# Tuning a minibinder against a LuxR-type protein

A tryptophan on a beta strand stands out in the otherwise mostly helical binding site of this target, an HTH luxR-type domain-containing protein from Hyphomicrobiales. Nearby runs a long helix bearing both hydrophobic and charged side chains.

The target sequence: MTMLKMNSDVCQLRAEEERILASFTRRLIEIAAVSGARGTGTSATDALNTMRLPAIAVDRRGLIVDVNAAADAVFDNDVKIKDKRLFVRDLEARALLKAALDELANSAKLKSLIAEPIIIQRPDKLPVILRIWPFEGAARSSEQDVHALLTLNALGPKPGPPAEILAKTFRLTPSEAKLACIIARGAPPQIAARELKISRETARNQLKSVFAKTDTHRQSELVALLLQVE

The starting 80-residue minibinder: SFDALRRALMAYLRKQIQNVDPEKVDPVFREIEEAMRELRRLADQGGTPEEFERVERRFDRVIEGLQALMAEAAELRRRQ

Backbone model:
């Protein structure tokens, strides 16, 4: 098999994987929406809040029904709530959002909404990725009239998990856990040393211990692992 | 991407059914994990369309199981 044919086959197989996972995810959202409509006191936006995933529930007309605390942390002058609607300053993203919400009222094209993220540009910040997760069938007929979930992914350095969680998860000392938190932000070891008020050599030695305790060998591998901890 | 959202939704749904017998709940979530592992294997190792379709049917059965567990959880709450 040629290199080009191998790359094409892998891309097709990855696309099929993503299609199946996206379909499954949409169906999970629908189950969550029905649960919320039955008055359990817990909603899909509440569940997403425990994962620090910003989420907004909207009705057929795009009016906001629910907002979780994680979404509040994203709001700024470029992305905010105005008149019970999501306001987006970026004119191109605003037009795409309006078109997507108009399609939400027309149930014939719901699948395409999931496949097309909306990239919200911000002048002095990294973009926000907006995704629309429409509800179908019985989920739409809920008493709260929730028709879609909007998720917001504000690109940029994440604060990472609390040091206490890292310490417990990987059996790190308090000093090692503090170092790991700073590394999880993407900071280089010399910056971590300065923040912790320790020598560069001490930080290097602590990082070696963290590598050993996490069974990782490179900082990029460690960061990827630490960001999986919830 | 979808991984974080899916994990959050699964955690939410598991909390919603925590009042149901674990012997009914655990097999459904185990099947989800197994189906996702098989799907990744097919994507990594070159699965056939038939194999992908079979995994897709596994997810369909899991969704039916989740719906049944949610219904049972809601009924148990009404009795309280």

All structures and binding effects described here were computed, not measured in a laboratory.

The binder's first helix lay against target residues including L28, I29 and W133, while its second and third followed the long helix around I20 and F24. A script made each variant from the best design so far, called the parent sequence here.

## 1. L5->M

In the binder's first helix, L5 touched the target's T25, L48, W133 and T151. With methionine there, predicted binding rose. M5 kept the same partners and binder R6 lost its hydrogen bond to target T25, so the contacts do not explain the gain, though a flexible chain may have fitted more easily. The change was carried forward.

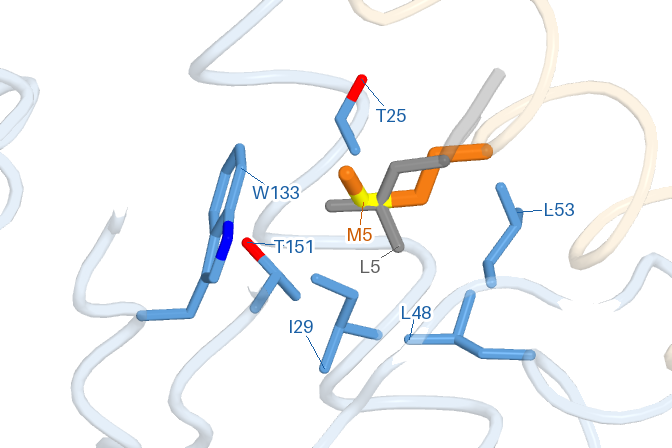
L5->M beside target T25, L48, W133 and T151, with the old side chain gray, the new one orange and target residues blue. Dashes in these pictures mark polar contacts in a single prediction; a bond that most other predictions lack is treated as absent in the text.

## 2. F59->L

F59, in the binder's third helix, rested on target I20 and F24. With leucine, the binder was predicted to rank alongside the parent sequence, which stayed in place. L59 reached only F24, but binder M36 gained contact with target L21 and F24, perhaps compensating for the missing ring.

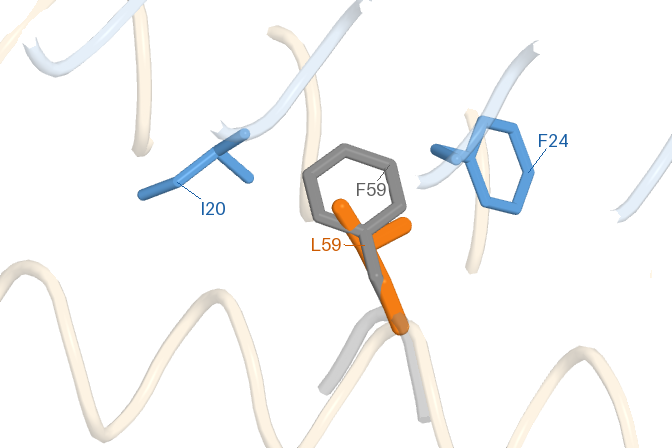
F59->L beside target I20 and F24.

## 3. F59->M and Q67->R

Binder F59 touched target I20 and F24, and Q67, further along the same helix, touched target I31. The pair of changes was predicted to be affinity-neutral and was not kept. M59 only grazed target I20, L21 and F24, while R67 retained I31 but brought its positive charge near target R27. Binder M36 again reached target L21, possibly offsetting looser packing.

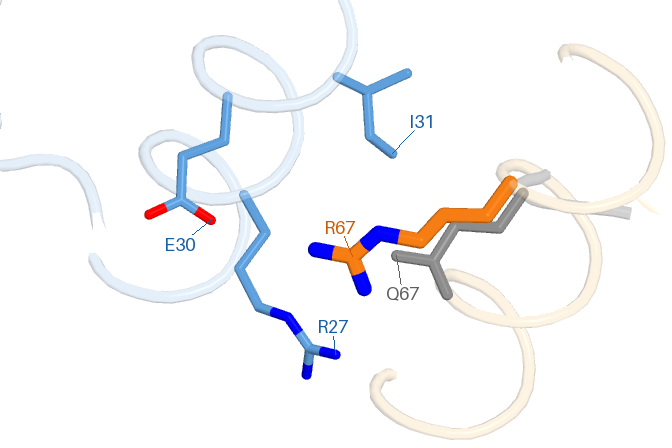
Q67->R beside target R27, E30 and I31.

## 4. R40->Y and F52->Y

In the binder's second helix, R40 formed a salt bridge with target E17 while sitting near the like-charged R14. In the third, F52 touched target L13, E16 and I20. The two tyrosines produced essentially unaltered modelled binding and were set aside. Y40 leaned on E17, and Y52 kept E16 and I20. Losing an attraction and a repulsion together may have evened out.

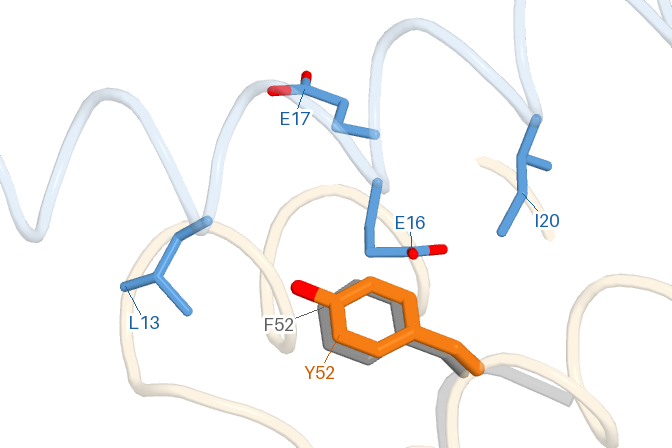
F52->Y beside target L13, E16, E17 and I20.

## 5. F2->E

Near the binder's N-terminus, F2 nestled against target A22, R131 and W133. Computationally, the glutamate variant bound less favorably than the parent sequence, and it was dropped. E2 hydrogen-bonded to the backbone of A22 and still touched W133, but lost R131 despite their opposite charges. Binder M5 also lost target T25 and T151. A charged group was probably costly to bury in this patch.

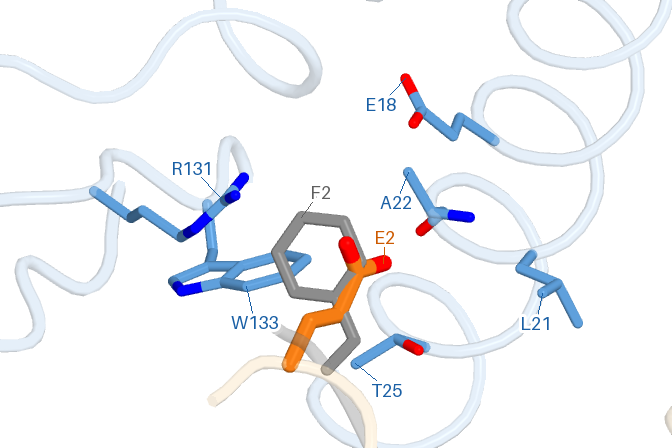
F2->E beside target A22, T25, R131 and W133.

## 6. A43->R

A43, in the binder's second helix, touched target E17. When arginine was tried, predicted binding held steady, and the parent sequence stood. R43 made a salt bridge with E17 but also approached target R14, whose positive charge may have cancelled the benefit.

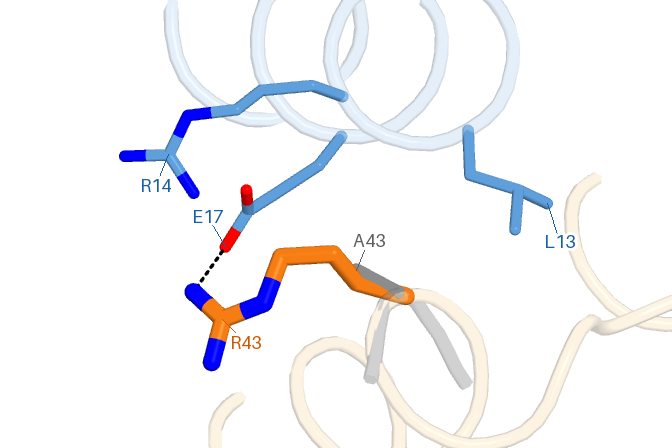
A43->R beside target L13, R14 and E17.

## 7. A4->L

A4, in the binder's first helix, met L53 in a target loop. With leucine, expected binding was level with the parent sequence, so alanine stayed. L4 merely brushed target M51 and L53, suggesting that the extra bulk found no pocket to fill.

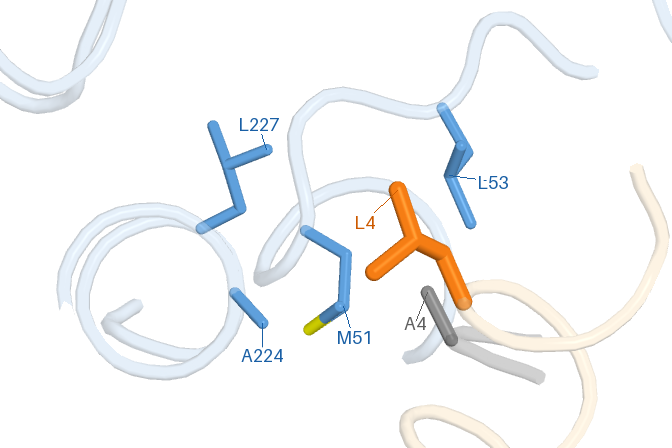
A4->L beside target M51 and L53.

## 8. Y12->L and I63->R

Binder Y12, in the first helix, contacted target A32, T42 and A47, while I63, in the third, contacted target F24, R27 and I31. The pair was computed to be affinity-reducing and was discarded. L12 retained only A47, and R63 retained only R27, a like charge. Lost packing and repulsion were both plausible causes, and neither change was tested alone.

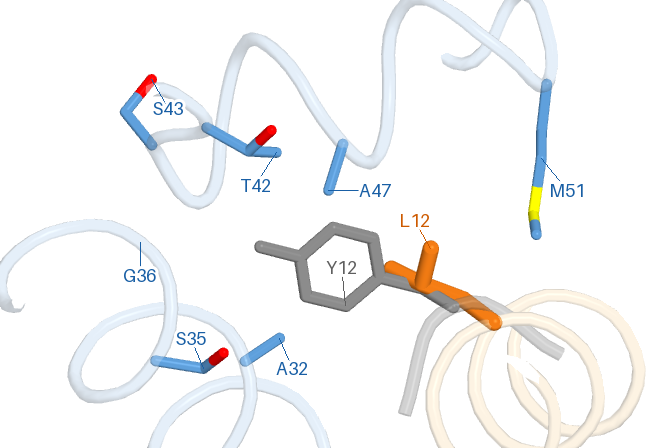
Y12->L beside target A32, T42, A47 and M51.

## 9. L9->S and E56->F

L9, in the binder's first helix, sat against target L28, I29 and L48. E56, in the third, touched target I20 and formed a salt bridge with R19. These changes produced much weaker predicted binding and were not kept. S9 touched only L28, and F56 kept I20 without the bridge. Binder F2 and M5 both lost target W133. Removing a hydrophobic anchor and a charge pair together may have unsettled the interface.

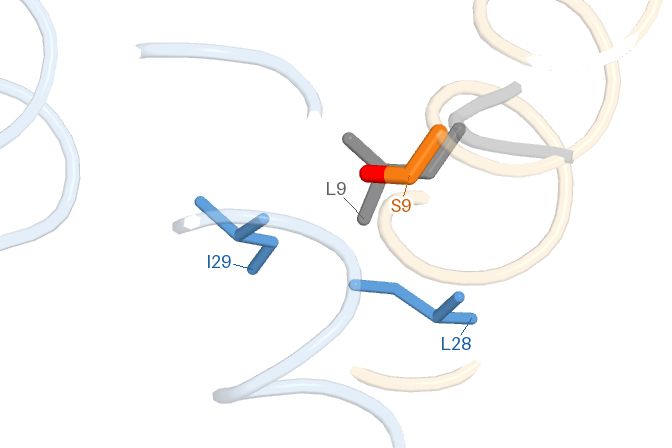
L9->S beside target L28 and I29, with the old binder overlaid on the new pose.

## 10. Y12->F

Binder Y12 lay against target A32, T42 and A47. Computationally, the phenylalanine variant bound comparably to the parent sequence, which was retained. F12 preserved those contacts, suggesting that the tyrosine's hydroxyl added little.

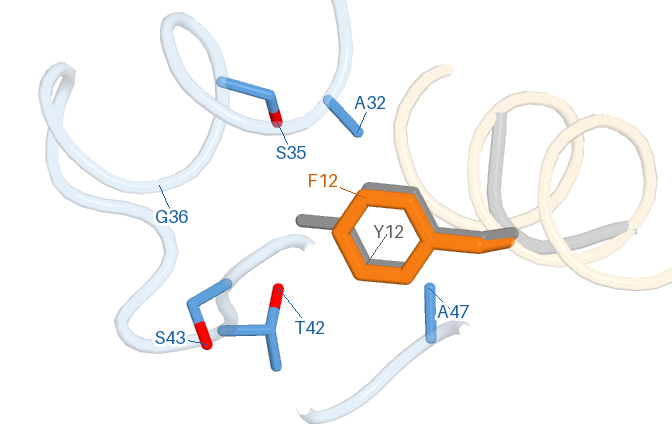
Y12->F beside target A32, T42 and A47.

## 11. L9->G and E56->I

Binder L9 met target L28, I29 and L48, and binder E56 met target R19 and I20. With glycine and isoleucine in their places, modelled binding fell sharply, and the variant was dropped. G9 hardly reached L28, I56 kept I20 but no salt bridge, and binder F2 lost target R131 and W133. Glycine removes packing surface and tends to destabilize helices, though the missing bridge may also have mattered.

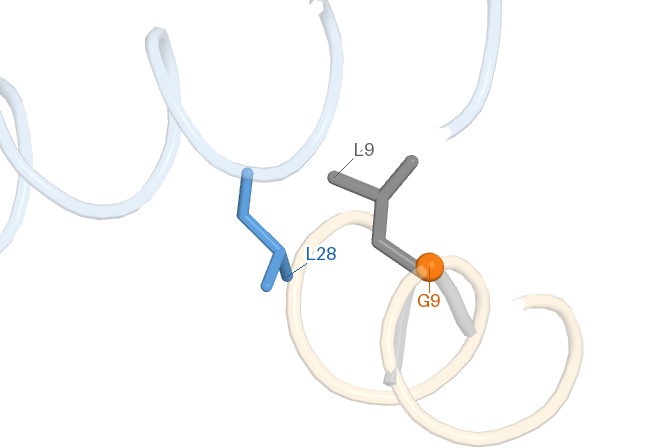
L9->G beside target L28, with the old binder overlaid on the new pose.

## 12. F52->Y

Binder F52, which touched target L13, E16 and I20, was now changed alone. With tyrosine, predicted binding ranked alongside the parent sequence, so phenylalanine remained. Y52 kept the same neighbors, apparently having room for a hydroxyl but little use for it.

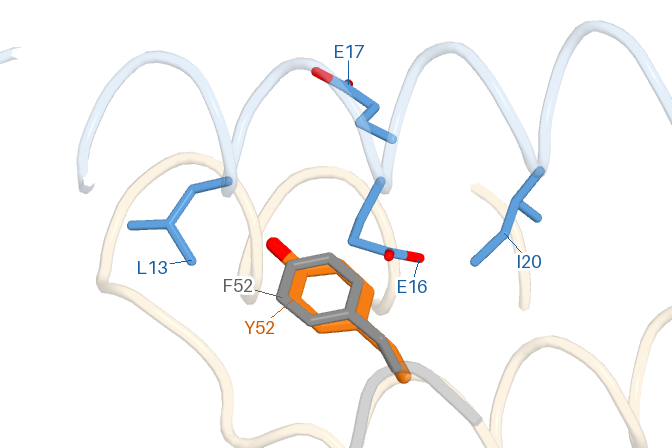
F52->Y beside target L13, E16, E17 and I20.

## 13. A8->K and M10->L

In the binder's first helix, A8 touched target M51, and M10 skimmed target L28. The pair was predicted to be affinity-enhancing, and both changes entered the parent sequence. K8 kept M51, while L10 settled against L28. Binder L9 and Y12 also reached M51, and R6 regained its hydrogen bond to target T25, although M5 lost target T25, L48 and T151. Closer packing around L28 and M51 may explain the gain, but neither change can take the credit alone.

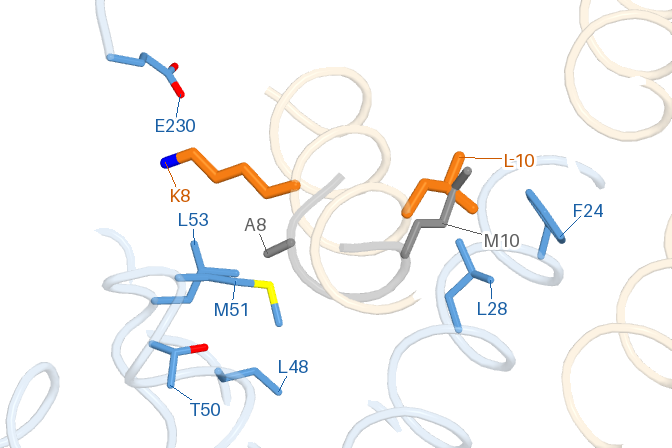
A8->K and M10->L beside target F24, L28, M51 and L53.

## 14. L9->K and R40->N

Binder L9 now touched target L28, I29 and M51, while binder R40 paired with target E17 near R14. The changes produced far weaker computed binding and were discarded. K9 kept only I29, and N40 scarcely reached R14 or E17. Target W133 lost binder L9's neighbors F2 and M5 and instead met binder I63 and Q67, suggesting a shifted pose. Lysine in a hydrophobic patch was the likelier cause, since variant 4 tolerated losing R40, but it was not isolated.

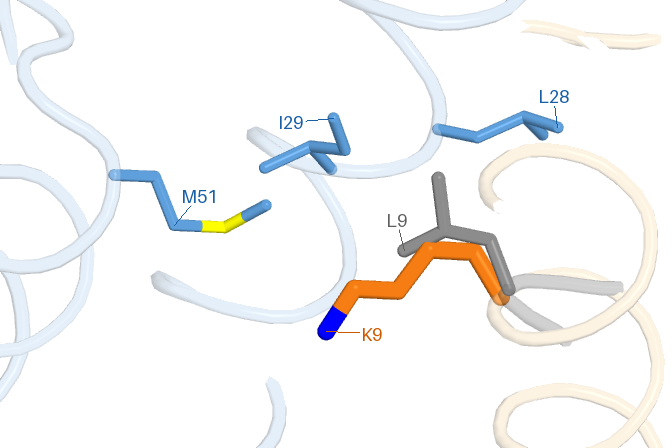
L9->K beside target L28, I29 and M51, with the old binder overlaid on the new pose.

## 15. F2->L

Binder F2 still contacted target A22, R131 and W133. Computationally, the leucine variant bound more favorably than the parent sequence, and it was kept. L2 retained R131 and W133 but gave up A22, so contacts alone do not explain the gain. Together with variant 5, this suggests that the position suits a hydrophobic side chain without needing a ring.

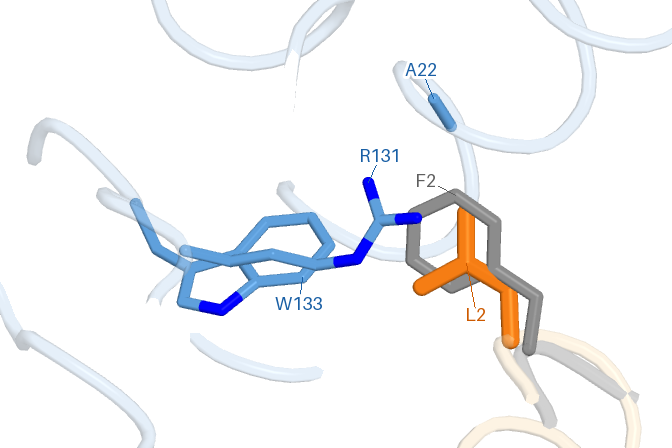
F2->L beside target A22, R131 and W133.

## What this target wants from a binder

The best design carried F2->L, L5->M, A8->K and M10->L. Its predicted binding was far better than the starting design's, and its interface was modelled with confidence.

The final sequence: SLDAMRRKLLAYLRKQIQNVDPEKVDPVFREIEEAMRELRRLADQGGTPEEFERVERRFDRVIEGLQALMAEAAELRRRQ

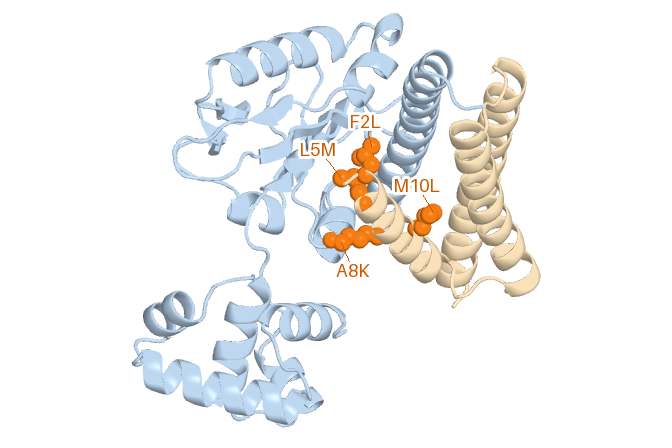
The final complex, with the target pale blue, the binder pale orange and side chains that differ from the start as orange spheres.

The predictions favor a hydrophobic face on the binder's first helix. That means leucine at position 2 and methionine at 5 against target W133, leucine at 9 against target L28, I29 and M51, and probably an aromatic ring at 12. They also favor lysine at 8 together with leucine at 10.

On the third helix, they favor keeping a hydrophobic residue at 63 against target F24 and I31, and glutamate at 56 opposite target R19, though both were changed only alongside other positions. Position 52 accepted either phenylalanine or tyrosine, and 59 accepted smaller hydrophobic side chains.

The predictions argue against glutamate at binder position 2 and, most strongly, against small or charged residues at 9, a feature of every large loss, though always with a second change. Adding arginine near target R14 or R27 brought no predicted gain.